# Design review: a minibinder against a DUF6883 domain-containing protein

Target, a DUF6883 domain-containing protein from Pseudomonadota (possibly one domain of it): MKLPNGAKAVVDIEKLRDYCLSAHHPEGRHKARVFLSALGMSASDADSLRGILLAEAAMNNDVSMVNADKYGCRYSLDVAVTCGSRVARVRSAWIIKAGEDFPRLTSCYVLRGDE

Starting minibinder, 85 residues: MKFKHLTEAEQKQADTYIDLIYEARKNGDVEAYLSYWESYRRLFKKVEKRLSKISPDLVDQFYNEFDEQGLSPREFIKEQKAKNQ

In silico complex, binder last:
């Protein structure tokens, strides 16, 4: 399936720069380490990663519905991300909050090589 | 079941906190949202401790599942500040 209203998706740059790709965040650094080792990506690549995730949110047909509750409906999209000569699979997670009609990125992380 | 590693009682507790967080968001109530979010985080920390006795990989998976829920108050707080300007 496609991400509902994926062309209107929102990716907060701070979730990438200051969490998922941040070597200094007490919790996010565990995601950041894998982005660095698998793709050579760091916080300075946040704008590039945001662009990739927005393009995939708008166009990718391989989206899965994960769950729903009163807060919203959640979706998962696995993306092959290329950075320089490296490629890795990245899982991006999205929510359409109750009362809204567009997806927001909740998190992303590199999948381990056992996909 | 929404989370693989919660007991049935823990899942009911999580559902209650999600409902309360939803009501706080709907009402624009930052203080209530933060309070219920902290209760929800404490439940997840309890489960994380249990999983850590089994495997570090389970802890990482569970933490990713927690992040994927999208209940963090950061965006909500920013939006409430923007409305008050």
């Amino acid at each position: 399936m496609k991400l509902p209203n994926g062309a209107k998706a929102v990716v907060d740059i701070e979730k990438l720069r200051d969490y998922c790709l941040s070597a200094h965040h007490p919790e996010g650094r565990h995601k950041a380490r894998v982005f660095l080792s698998a793709l050579g990506m760091s916080a300075s690549d946040a704008d590039s990663l945001r662009g990739i995730l927005l393009a995939e949110a708008a166009m990718n047909n391989d989206v899965s519905m994960v769950n729903a509750d009163k807060y919203g409906c959640r979706y998962s999209l696995d993306v092959a991300v290329t950075c320089g000569s490296r490629v890795a699979r990245v899982r991006s997670a999205w929510i359409i909050k109750a009362g809204e009609d567009f997806p927001r990125l909740t998190s992303c992380y590199v999948l381990r090589g056992d996909e | 079941m929404k989370f693989k590693h919660l007991t049935e009682a823990e899942q009911k507790q999580a559902d209650t906190y999600i409902d309360l967080i939803y009501e706080a968001r709907k009402n624009g109530d930052v203080e209530a949202y933060l309070s219920y979010w902290e209760s929800y985080r404490r439940l997840f920390k309890k489960v994380e401790k249990r999983l850590s006795k089994i495997s570090p990989d389970l802890v990482d998976q569970f933490y990713n599942e927690f992040d994927e829920q999208g209940l963090s108050p950061r965006e909500f707080i920013k939006e409430q500040k923007a409305k008050n300007q």

## The site

The target offers a strand surface that includes R74, A93, T106 and Y109, together with helical residues such as Y19, H30 and K31. Binder helix 3 lies across these. Helix 1 meets the target loop carrying K70 and Y71, helix 2 reaches target Y71 and E27, and helix 4 faces the target's charged D12, E14, K15 and R104.

All structures and binding effects described here are computed estimates, and confirming them would take experiments. Each design makes one or two swaps in the parent sequence, meaning the best binder so far. Swaps always refer to binder residues.

## Helix 3 and the center of the site

K2N + E68F is far inferior to the starting sequence by the score. Binder E68 rests against target A93 and hydrogen-bonds to target Y109, with a backbone hydrogen bond to T106. F68 lies against target E27 instead, and the binder shifts, losing contacts with target K70 and Y71. Position 2 has no steady contact in either form. The ring may fit this partly polar spot poorly, although the swaps are not tested separately.

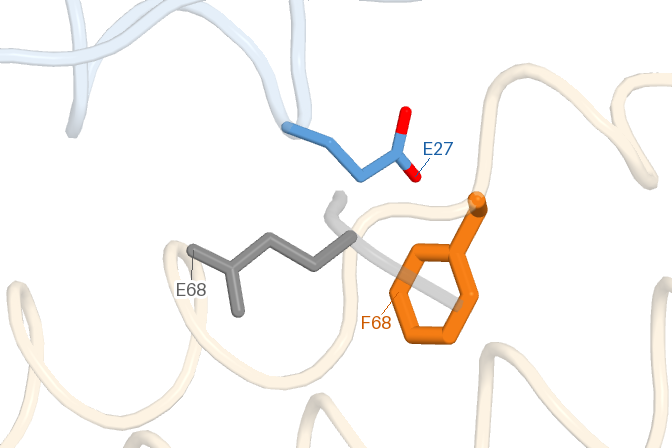
E68F near target E27, with the old binder laid onto the new pose; the old side chain is gray, the new one orange and target residues blue. In every panel, a dashed line is a polar contact in that particular model; the text goes by what most predictions agree on, which may be fewer bonds.

R41K + E68N is predicted to be damaging. N68 still touches target A93 but lacks the hydrogen bonds to T106 and Y109, while K41 gives up the arginine's salt bridge to target E27. Asparagine is shorter than glutamate and uncharged, so polarity alone may be insufficient at position 68.

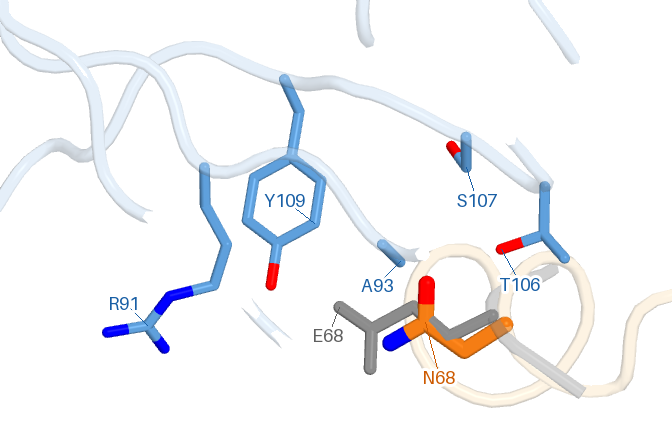
E68N among target R91, A93, T106, S107 and Y109.

With Y22I + D67F, the modelled interface deteriorates sharply. I22 stays against target K70 and Y71 but no longer reaches A98. Binder D67 hydrogen-bonds to target Y19 and forms a salt bridge with K31; phenylalanine can do neither, and it ends up against target E27 as the binder shifts. Either loss could contribute.

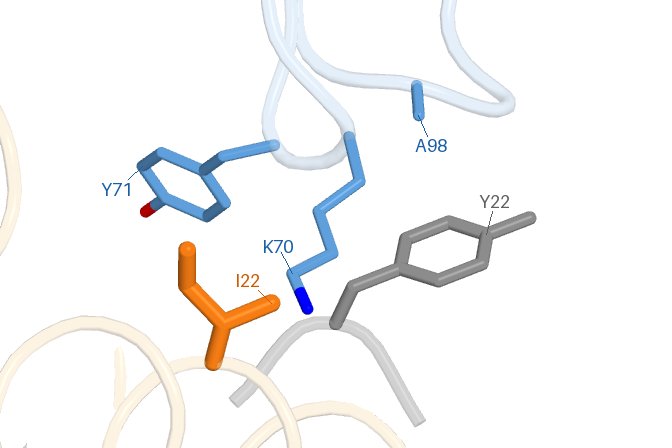
Y22I beside target K70, Y71 and A98.

The predicted effect of Y63F + D67Q is negative. F63 touches target E27, as the tyrosine does. Q67 remains against target Y19 but loses both the hydrogen bond to it and the salt bridge to K31. This suggests that position 67 needs a carboxylate, though the missing hydroxyl at 63 may also matter.

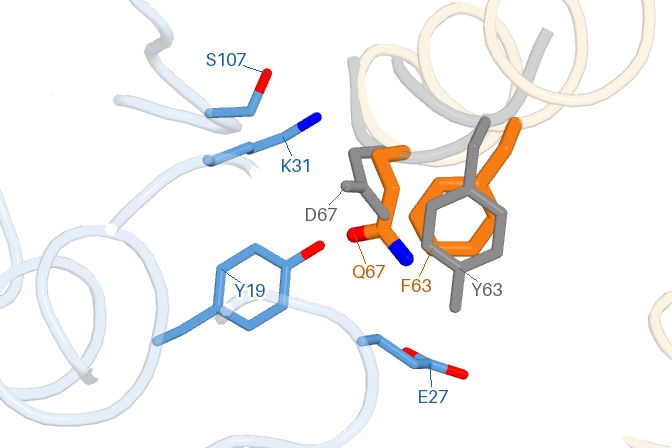
D67Q and Y63F with target Y19, E27, K31 and S107.

## The target's Y71 loop, R74 and charged flank

I18E + E79M is inferior by the score. Position 18 trades packing against target D69 for a backbone hydrogen bond to Y71. M79 removes a negative charge near target E100, but also the salt bridge to R104. Binder E75 gains a salt bridge to target K97, which apparently does not offset these losses and a looser fit of helix 1 against target K70, K97 and A98.

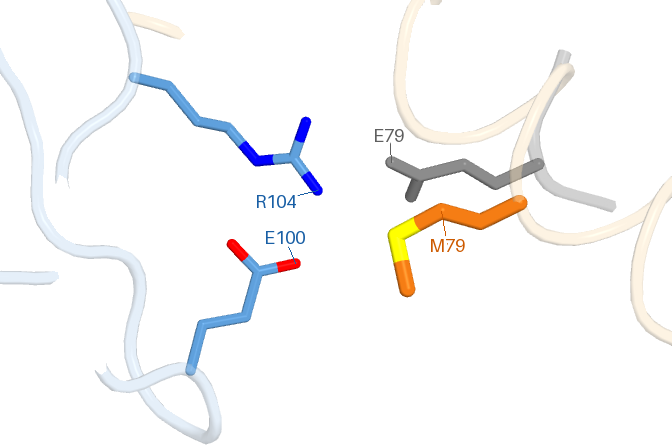
E79M near target E100 and R104.

Y33K + E75P is predicted to be severely damaging. K33 loses the tyrosine's packing and hydrogen bond with target Y71. P75 touches target E14 but cannot keep the salt bridges to K15 and R104, and proline may also distort helix 4. The binder shifts, and with separate patches disturbed together, neither swap can take the blame alone.

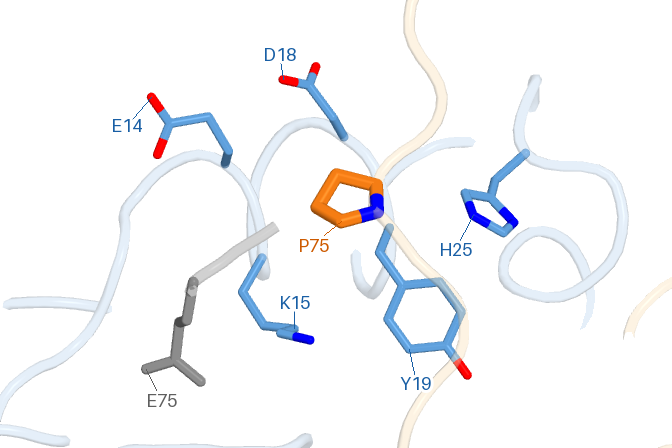
E75P with target E14, K15, D18, Y19 and H25, the old binder laid onto the new pose.

Q69I, made alone, has a strongly negative predicted effect. Binder Q69 lies along target R74 and shares a backbone hydrogen bond with it, whereas I69 has no lasting contact. Helix 1 also loses packing against target K70 and Y71. A flexible, polar side chain seems to suit the arginine better than a branched hydrocarbon does.

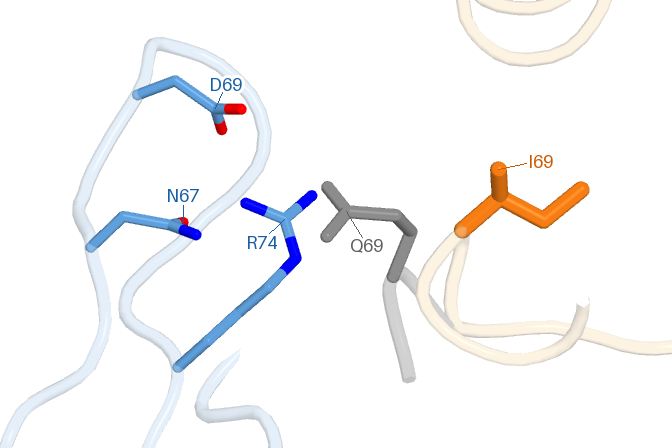
Q69I with target N67, D69 and R74.

I18K + R41K is predicted to be tolerated, coming out about level with the parent sequence, and is not carried forward. K18 only grazes target D69, K41 loses the salt bridge to target E27, and binder E68 loses its backbone hydrogen bond to target T106. None of these contacts appears essential in this setting.

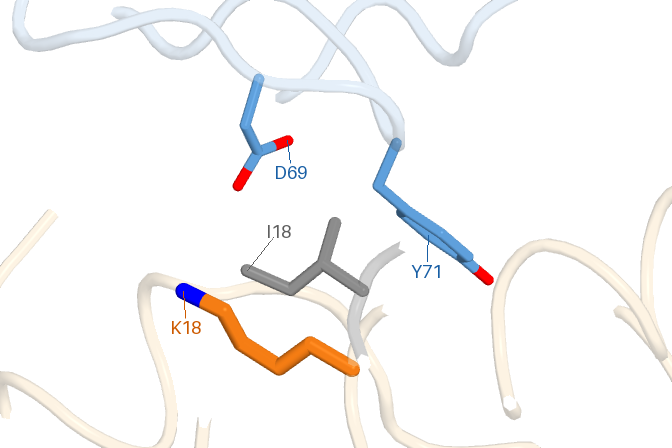
I18K beside target D69 and Y71.

The modelled interface deteriorates with D19V + E79V. The valines remove salt bridges to target K70 and R104, respectively, and offer almost no packing in return. Binder E75 also exchanges target K15 for K97 as a partner. Both designs that replace E79 fare worse, which is consistent with a useful acid there, but each includes another swap.

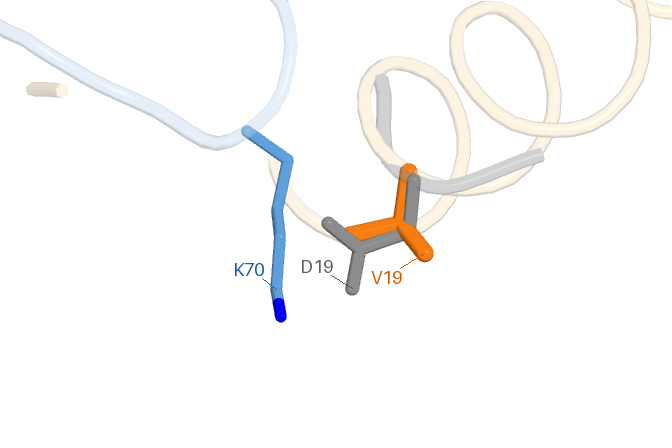
D19V beside target K70.

## Helix 3 and the loop that follows it

Y63M is superior by the score and becomes the parent sequence. The tyrosine's packing against target E27 disappears, and M63 only brushes target K31. The contacts do not explain the gain. One possibility is that a flexible chain is easier to accommodate here than an aromatic ring.

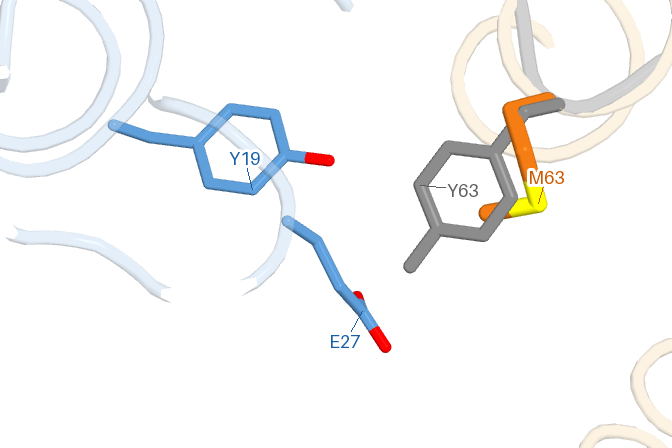
Y63M with target Y19 and E27.

D60L + L71R is far inferior to this new parent sequence by the score. In the parent, binder D60 forms a salt bridge with target R112, and binder L71 rests against target Y71. The variant cannot be placed reliably, so its contacts are unknown. Removing the charge pair and putting a charge in a packing position are both plausible causes.

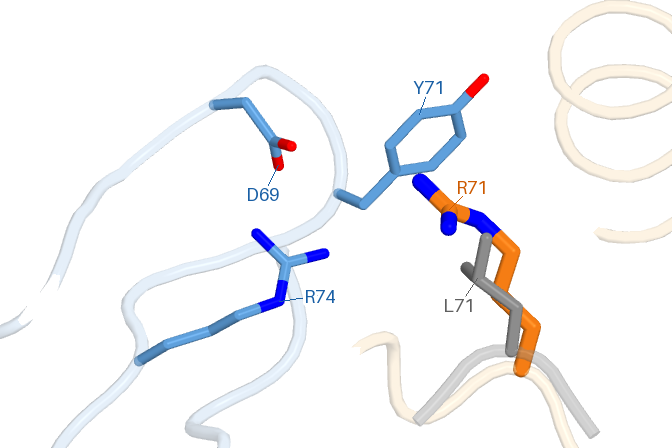
Binder L71R with target D69, Y71 and R74.

G70R is predicted to be highly damaging. Binder G70 sits in the loop after helix 3, just within reach of target Y71, K97 and T106. With arginine there, no dependable binding arrangement emerges. The loop may lack room for a large side chain, or may need backbone angles that favor glycine.

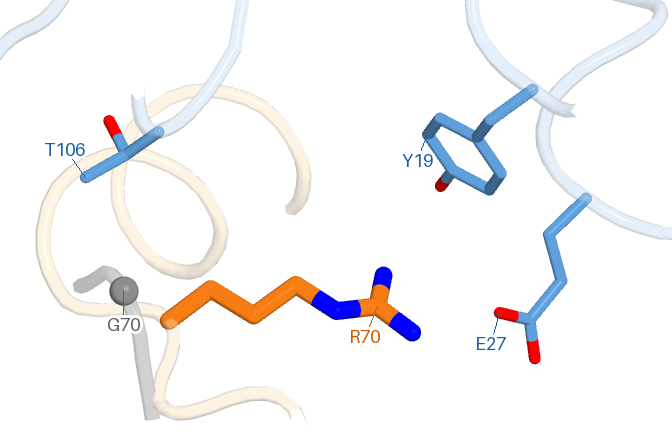
G70R with target Y19, E27 and T106, the variant laid onto the parent's pose.

## The target's H30 and R112

With R41K + M63K, the modelled interface improves, and both swaps enter the parent sequence. Binder R41 is by now only marginally in touch with target E27, so K41 has little to lose by making no steady contact. K63 settles against target H30. Binder D60 and N64 also engage H30, through packing and a hydrogen bond respectively, and binder D67 packs against target K31. These gains point toward position 63, although no design isolates M63K.

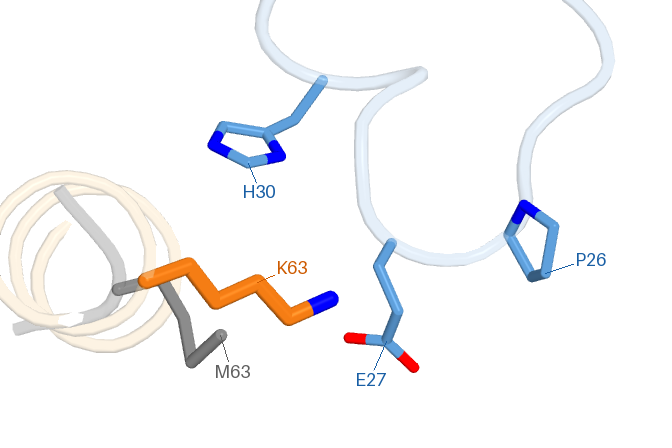
M63K with target P26, E27 and H30.

D57N + F62L is predicted to be advantageous, and the pair is carried forward. N57 gives up the salt bridge to target R112, while position 62 has no steady target contact before or after. The gains lie elsewhere: binder K2 forms a salt bridge with target D69, despite coming close to the positive R74, and binder Q69 adds a hydrogen bond to that arginine. A small adjustment in the binder's own packing could be responsible, but the contacts of the swapped residues give no direct explanation.

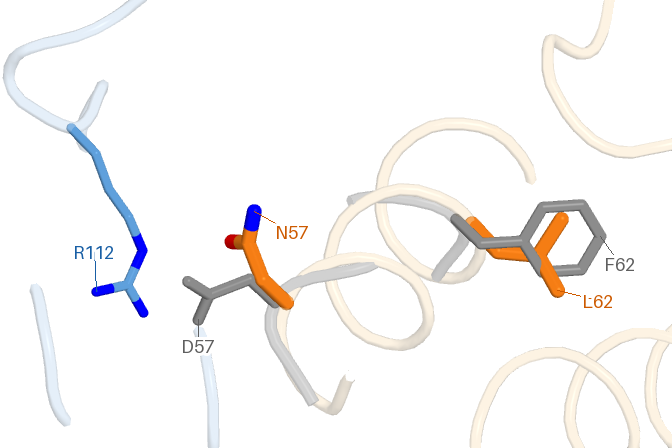
D57N and F62L with target R112.

## The binder's amino-terminal region and the target's Y19

The predicted effect of K2I + R25K is strongly negative. In the parent sequence, K2 touches target N67 and pairs with D69. Binder R25 lies against target Y71 and K97, hydrogen-bonds to the A98 backbone and forms a salt bridge with E100. The variant has no trustworthy placement. Lysine keeps the charge at 25 but may not reproduce arginine's broad hydrogen-bonding group, and the lost charge at position 2 could matter too.

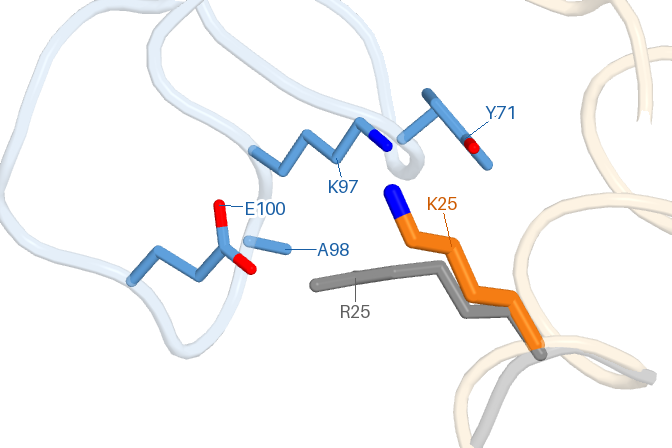
R25K with target Y71, K97, A98 and E100, the variant laid onto the parent's pose.

D67Y makes the modelled interface deteriorate greatly. Y67 lies against target E27, abandoning the aspartate's bonds to Y19 and K31, and binder D60 and K63 lose their packing against target H30. This swap isolates position 67 and agrees with the phenylalanine and glutamine designs: a short acid appears to suit the spot best among the residues tried.

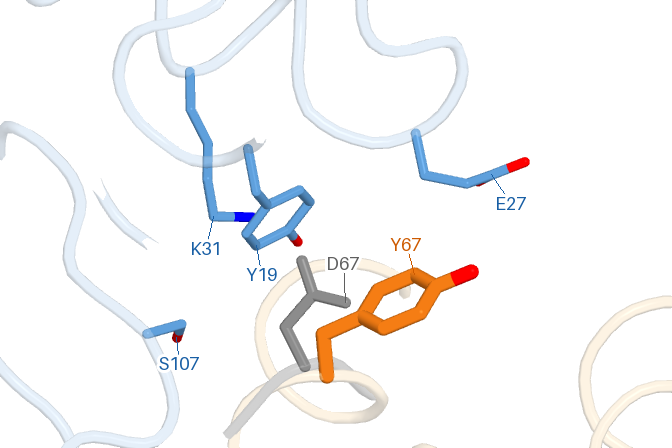
D67Y with target Y19, E27, K31 and S107.

## The interface as a whole

The best design carries R41K + D57N + F62L + Y63K, with position 63 reached by way of methionine. It is far superior to the start by the score, and its interface is predicted with confidence.

Final sequence: MKFKHLTEAEQKQADTYIDLIYEARKNGDVEAYLSYWESYKRLFKKVEKRLSKISPNLVDQLKNEFDEQGLSPREFIKEQKAKNQ

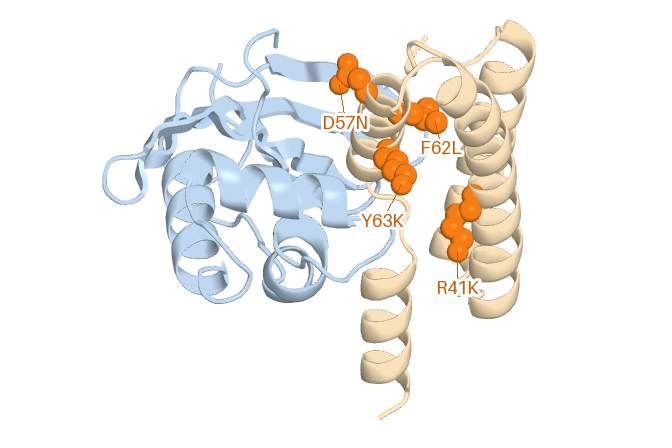
The whole final complex, with the target pale blue, the binder pale orange and side chains that differ from the start as orange spheres.

The predictions favor a polar helix 3 at the center of the site. Binder D67 supplies a short acid for target Y19 and K31, E68 a longer one that reaches target Y109, and Q69 an amide for target R74. G70 then begins the loop. Single swaps support keeping D67, Q69 and G70, while the case for E68 rests on paired swaps. At position 63, flexible chains fare better than tyrosine, and in the final model K63 both lies against target H30 and pairs with E27.

Around this center, the favored design surrounds target Y71 with binder I21, Y22, R25, Y33 and L71. It also matches charges: binder E75 and E79 face target R104, binder R74 and K78 face target E14, and binder K2 and D60 pair with target D69 and R112. The individual worth of these contacts is less certain, and the salt bridges from binder positions 41 and 57 appear dispensable.

The predictions argue against aromatic rings at binder positions 67 and 68, a branched hydrophobic residue at 69 and a large side chain at 70. More tentatively, they discourage disturbing the packing around target Y71 or replacing the acids of helix 4 with hydrophobic residues or proline.